Tuning a nanobody against a DUF433 protein

The surface this nanobody covers is mostly helical, with a hydrophobic center, acidic residues around the edge and a partly charged C-terminal tail. It belongs to a DUF433 domain-containing protein from Nostocales.

Target sequence: MDWQQYIHSDPKILLGKPTVKGTRLSVEFLLSLFAAGWTEQQVVKNYPTLTPEALRAVFAFTAECMREESFL

Starting nanobody: QVQLVESGGGLVQAGGSLRLSCAASGRTDSILMIGWFRQAPGKERDIVAAIMLFMEMTYYADSVKGRFTISRDNAKNTVYLQMNSLKPEDTAVYYCNALGFDVETNRLKLSWGQGTQVTVSS

The two are predicted to dock like this:
């Protein structure tokens, strides 16, 4: 999966935190929803600008960057 | 705290198989993802595979797709890496890590295991 199509860091958006393109939803925020017990269905229902593909990109990005905590 | 213990490494001939285990203990109910990384001599740790524990979502590095499978046993708080069709270039120390949510700090946190050696001889 090519997460670079979906995830970017823009200094003008959340101080450059990794976010889903076209949104102000950070990777860290989305992961925190799953930590709180949210399902994929609940996330997509509450944030309809997210696609299942974008969520899979969040996980792929996280997996590739999980080497260090600083990516959050 | 989460503690991670890898096991299942060893010496194997090229073309063979090994199954690695990553056993988690401590505050395991907060773990979101478990990943497998590997480090060959003189190289950085590189992602091998990862699994999201509350969803059926997996990630594989291109170099291992079709040969390695990550899975979990919810009852044992254990994640497995099944490694098939092993090649000498798979030789490395394999580490698991866990990304979890720390409710005390309201932050995501990584924990690392100690590593297990995998050696694939030709």

However plausible they look, all structures and binding effects here are computed, not measured. Numbering is sequential along each chain, not an antibody scheme. Mutations are always in the binder, and each candidate is compared with the best design so far, the reference.

1. F101Y, L108F and L110I change CDR3. F101 rests on target A35, L108 on target E28, L31 and L72, and L110 on target M66, E68 and E69. The predicted outcome is a more stable complex, and this becomes the reference. The old contacts persist, and F108 adds target S32. Its ring may fill that patch better, though the three effects can't be separated.

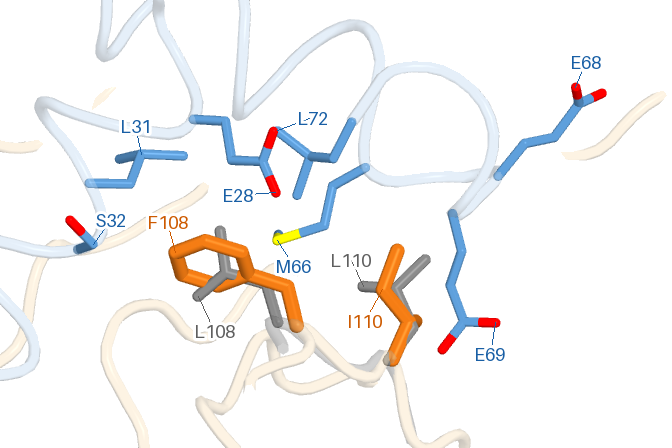
L108F and L110I, old side chains gray and new ones orange, with target residues including L31, S32 and M66 in blue. Each close-up shows one of several predicted models, with close polar atoms joined by dashes; the description keeps to bonds found in a majority of the models.

2. F54L and K109N replace a CDR2 residue with no steady contact and a CDR3 lysine that grazes target E69. Here's my read: probably no real difference in predicted affinity, so the reference stays. L54 brushes target F34 and N109 brushes target E69, presumably too lightly to matter.

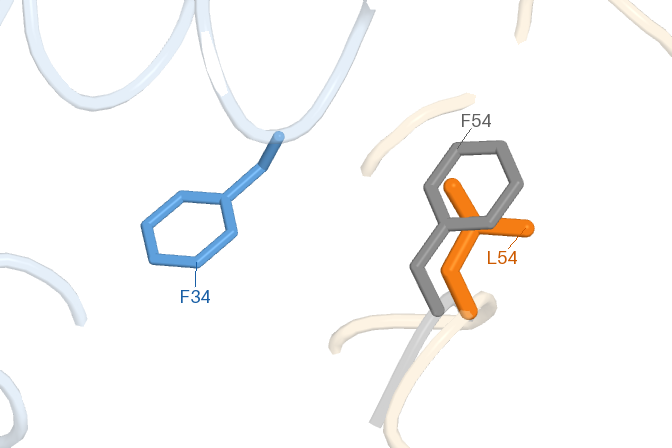
F54L beside target F34.

3. F108W enlarges the ring lying on target E28, L31, S32 and L72, while I110D puts an acid where isoleucine meets target M66, E68 and E69. Due to this pair, the modelled interaction is badly undermined. No reliable binding pose emerges. Aspartate may be repelled by the glutamates, or tryptophan may not fit.

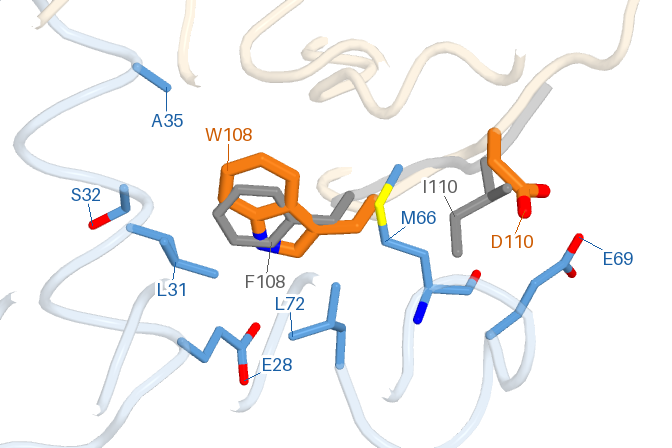
F108W and I110D with target E28, L31, M66 and E69.

4. M33I shortens a CDR1 side chain touching target T62, A63 and M66, and K109S trims the lysine near target E69. The computed outcome is a stabilized complex, and both mutations carry forward. I33 trades target A63 for F59, which binder A50 now touches too, while S109 has no steady contact. Binder I110 gains target F71 but loses a backbone hydrogen bond to target E69. I suspect better packing around the target's F59 ring.

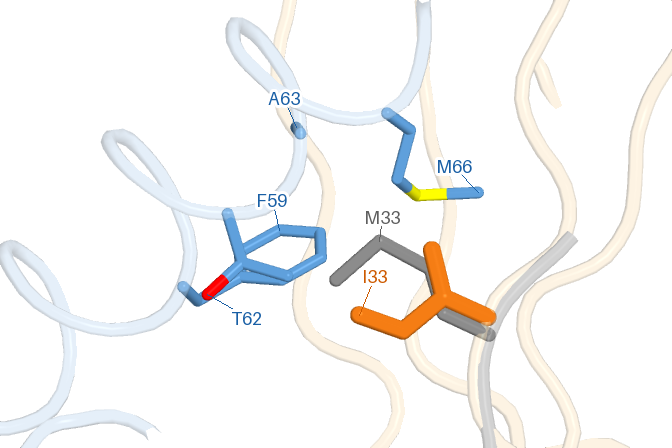
M33I among target F59, T62, A63 and M66.

5. I33Y, M55R and Y59K come next. I33 sits on target F59, T62 and M66. In CDR2, M55 meets target F34 and E40, while Y59 covers target F59, A60, A63 and E64 and hydrogen-bonds to that glutamate. My read of the prediction: probably a large loss in affinity. The binder can't be placed with confidence. Extra bulk and two charges on a largely nonpolar face could explain it.

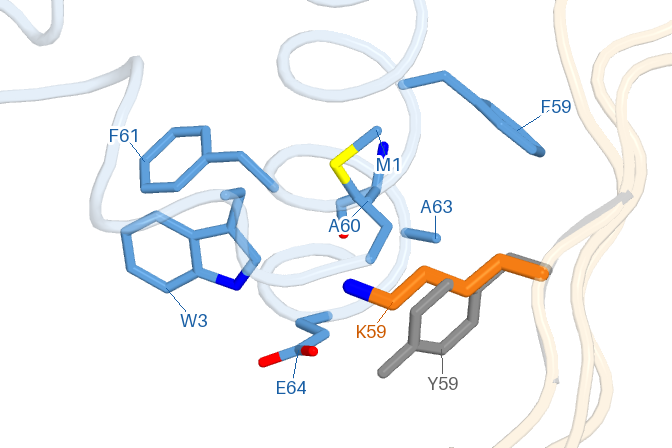
Y59K laid onto the reference's pose, near target F59, A60, A63 and E64.

6. M55L changes the methionine on target F34 and E40, and G100I adds a side chain at a CDR3 position with no steady contact. Due to these mutations, the predicted interaction is reinforced, making this the reference. L55 keeps only target F34, and I100 still has no steady partner. Binder L32 picks up target L31 and F34, and binder M57 picks up target E40, while I110 loses target F71. Leucine may suit the aromatic patch, or replacing glycine may stiffen the loop.

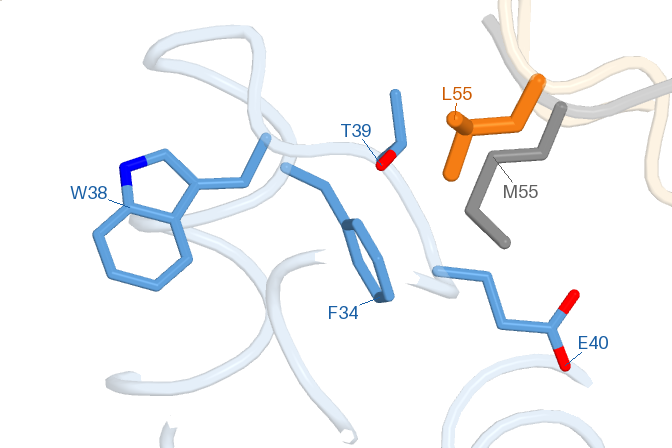
M55L near target F34, W38, T39 and E40.

7. A98F enlarges a CDR3 alanine that just reaches target M66, and Y101R replaces the ring on target S32 and A35. The expected outcome is a strongly destabilized complex. Both positions keep their partners, so the contacts explain little, although binder I47 and M57 lose target E64 and E40, respectively. Crowding at 98 or losing the ring at 101 could be responsible.

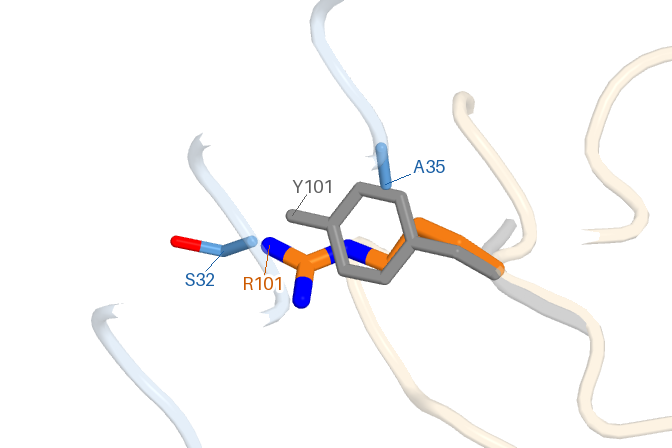
Y101R beside target S32 and A35.

8. A98N and S109R alter residues that only skim target M66 and E69, respectively. My read is a probable drop in computed affinity. N98 still skims M66, R109 has no steady partner, and binder L32 and M57 lose target A35 and E40. Position 98 may prefer a small residue, but neither mutation there is tested alone.

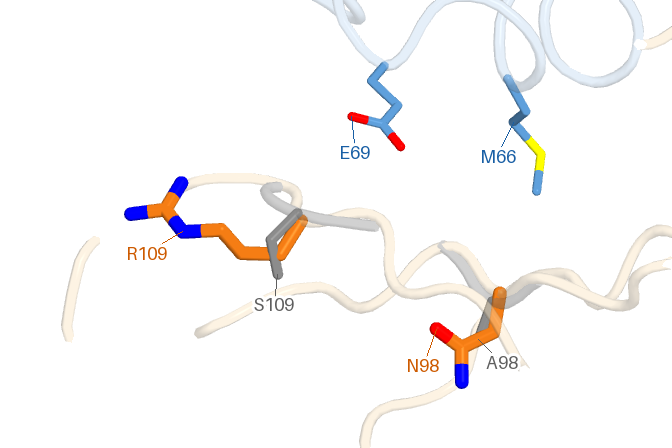
A98N and S109R with target M66 and E69.

9. I51R changes a CDR2 residue at the fringe of target F59, and Y101F removes the hydroxyl from the ring on target S32 and A35. With these, the modelled interaction is essentially undisturbed, and the reference stays. Both positions keep their contacts, suggesting that the hydroxyl is dispensable and that side chain 51 lies mostly outside the interface.

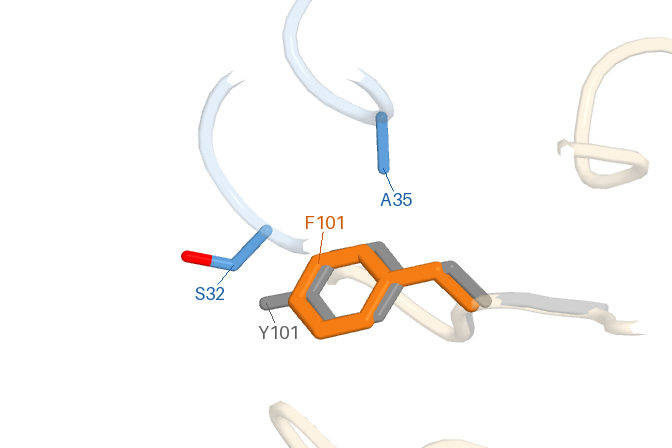
Y101F beside target S32 and A35.

10. F54N replaces a ring with no steady partner, and M57L changes the CDR2 methionine on target E40 and F59. The predicted outcome leaves the complex about as stable, so neither is kept. N54 hydrogen-bonds to the backbone of target F34, while L57 retains only target F59. The changes may offset each other, or both may be minor.

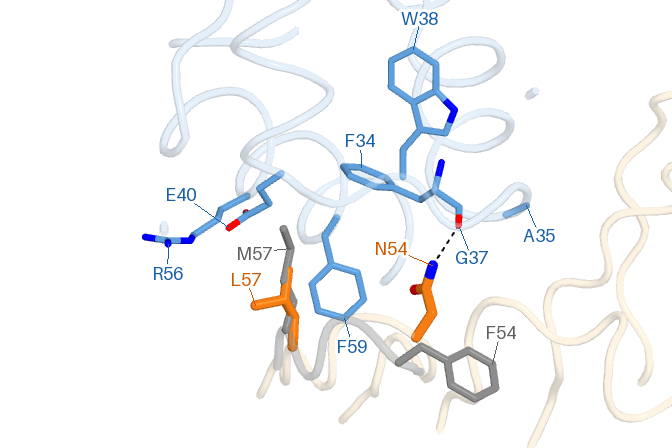
M57L and F54N with target F34, E40 and F59.

11. A50F enlarges a CDR2 alanine against target F59, and M57H puts a polar ring where methionine meets target E40 and F59. Here's my read: probably a steep fall in predicted affinity. There is no dependable pose to inspect, but I suspect phenylalanine is too big for the space alanine occupies.

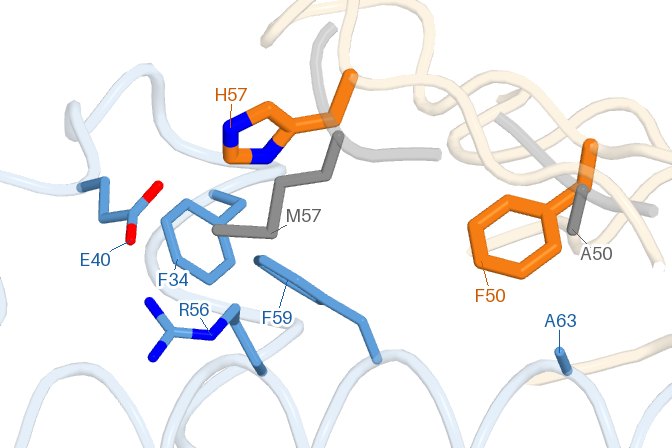
M57H and A50F with target E40, F59 and A63.

12. F54T and V103A change residues without steady contacts, and M57L revisits the position on target E40 and F59. The computed interaction is little disturbed by this trio, and the reference stands. T54 grazes target F34, L57 keeps target F59, and A103 still has no steady contact. Position 54 looks tolerant, and leucine seems adequate at 57.

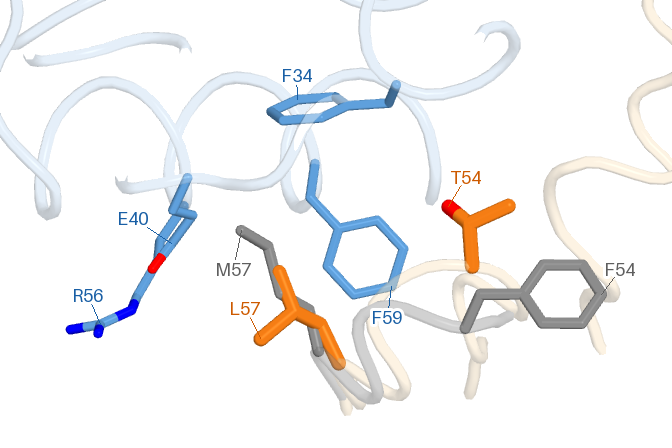
M57L and F54T with target F34, E40, R56 and F59.

13. L55F enlarges the residue on target F34, and Y59G strips away the side chain spanning target F59, A60, A63 and E64. The modelled outcome is a less stable complex. F55 adds target E40, but G59 hardly reaches the target, and its hydrogen bond to E64 is gone. Losing the tyrosine's broad contact is the likelier cause.

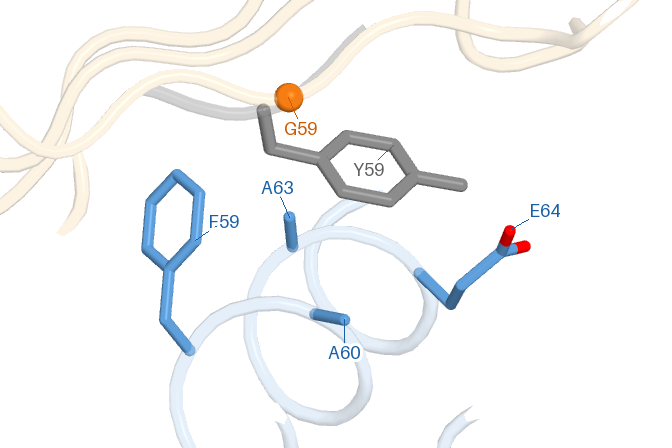
Y59G with target F59, A60, A63 and E64.

14. M57I changes the residue on target E40 and F59, and F108K replaces the ring on target E28, L31, S32 and L72. I read the prediction as a probable loss in affinity. I57 keeps target F59. K108 forms a salt bridge with target E28 and retains L72, but gives up L31 and S32. An exposed charge pair may not repay the lost packing.

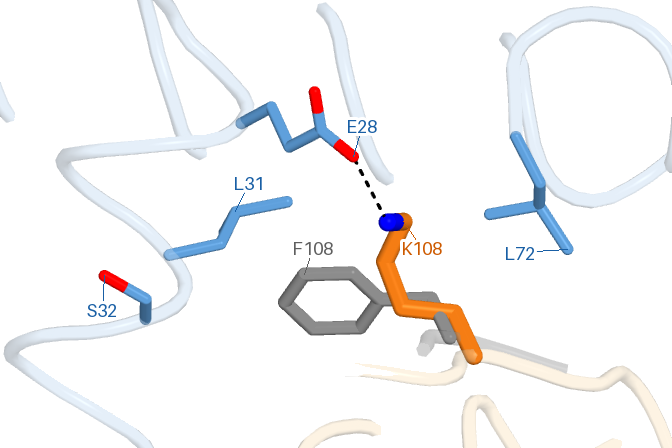
F108K among target E28, L31, S32 and L72.

15. I51Y, Y59H and N97M come together. I51 skims target F59, Y59 spans the target helix from F59 to E64, and N97 in CDR3 hydrogen-bonds to the backbone of target M66. Due to these mutations, the predicted interaction is severely undermined. Y51 has no steady contact, H59 keeps the bond to target E64 but loses target F59, and M97 touches M66 without a hydrogen bond. That missing backbone bond may be a substantial part of the cost.

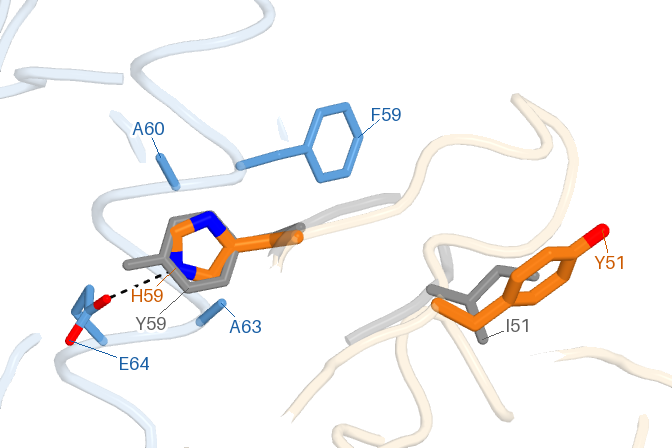
Y59H and I51Y with target F59, A60, A63 and E64.

16. I51W and Y59R again replace the isoleucine skimming target F59 and the tyrosine on target F59, A60, A63 and E64. The computed outcome is a destabilized complex. W51 remains marginal, while R59 forms a salt bridge with target E64 but loses A63. A flat ring probably covers the target's alanines better than a flexible charged chain.

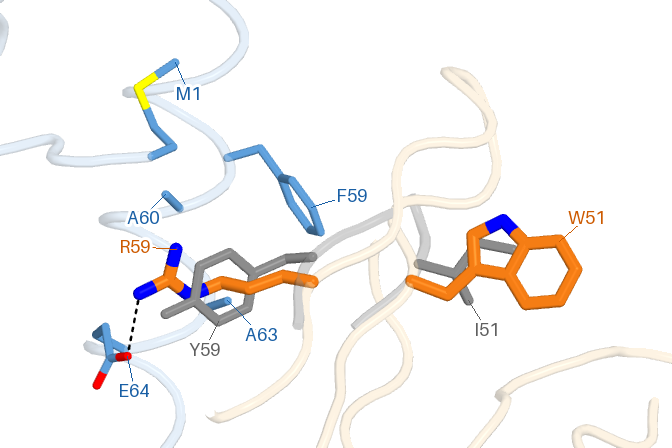
Y59R and I51W with target F59, A60, A63 and E64.

17. G35L and L99H both sit by target M66, which G35 in CDR1 grazes and L99 in CDR3 presses against. My read: probably a major loss in modelled affinity. No trustworthy pose results. Leucine may overfill the space glycine leaves, and histidine may be too polar for this methionine.

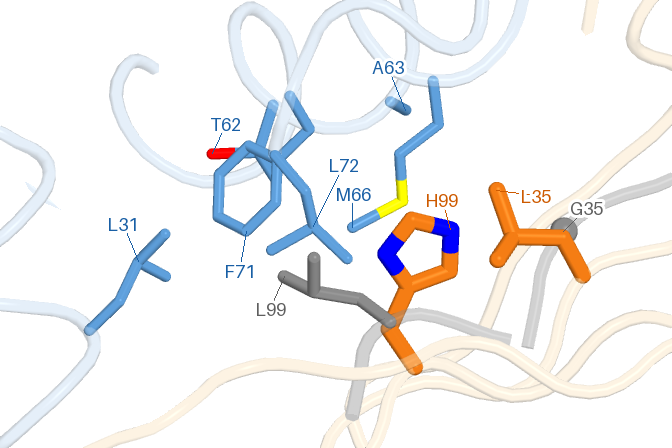
L99H and G35L with target L31, T62, M66 and F71.

The best design is candidate 6, predicted to bind far better than the start. It carries M33I, M55L, G100I, F101Y, L108F, K109S and L110I.

Final nanobody: QVQLVESGGGLVQAGGSLRLSCAASGRTDSILIIGWFRQAPGKERDIVAAIMLFLEMTYYADSVKGRFTISRDNAKNTVYLQMNSLKPEDTAVYYCNALIYDVETNRFSISWGQGTQVTVSS

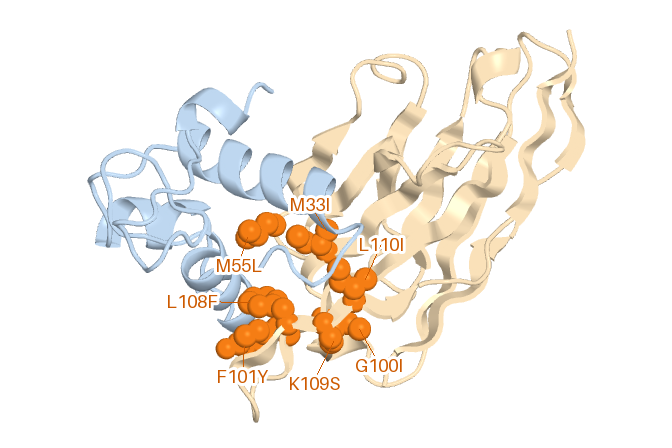
The whole final complex, target pale blue and binder pale orange, with side chains that differ from the start as orange spheres.

The predictions favor well-fitted hydrophobic coverage of target L31, F34, F59 and M66, supplied by binder L32, I33, M52, L55, M57, L99 and I110. They also favor rings on the binder: tyrosine at 59, phenylalanine at 108 and either at 101. Polar contacts complete the interface, with binder Y59 bonding to target E64, binder N97 to the target M66 backbone, and framework E44 and D46 pairing with target R67, which binder F37 and W112 also flank.

Binder positions 54 and 103 appear forgiving. Because mutations come in groups, the cautions are inferences: keep 35, 50 and 98 small, preserve the hydrogen bond from 97, and avoid trading packing for charge at 55, 59, 101, 108 or 110, even where a target glutamate offers a salt bridge.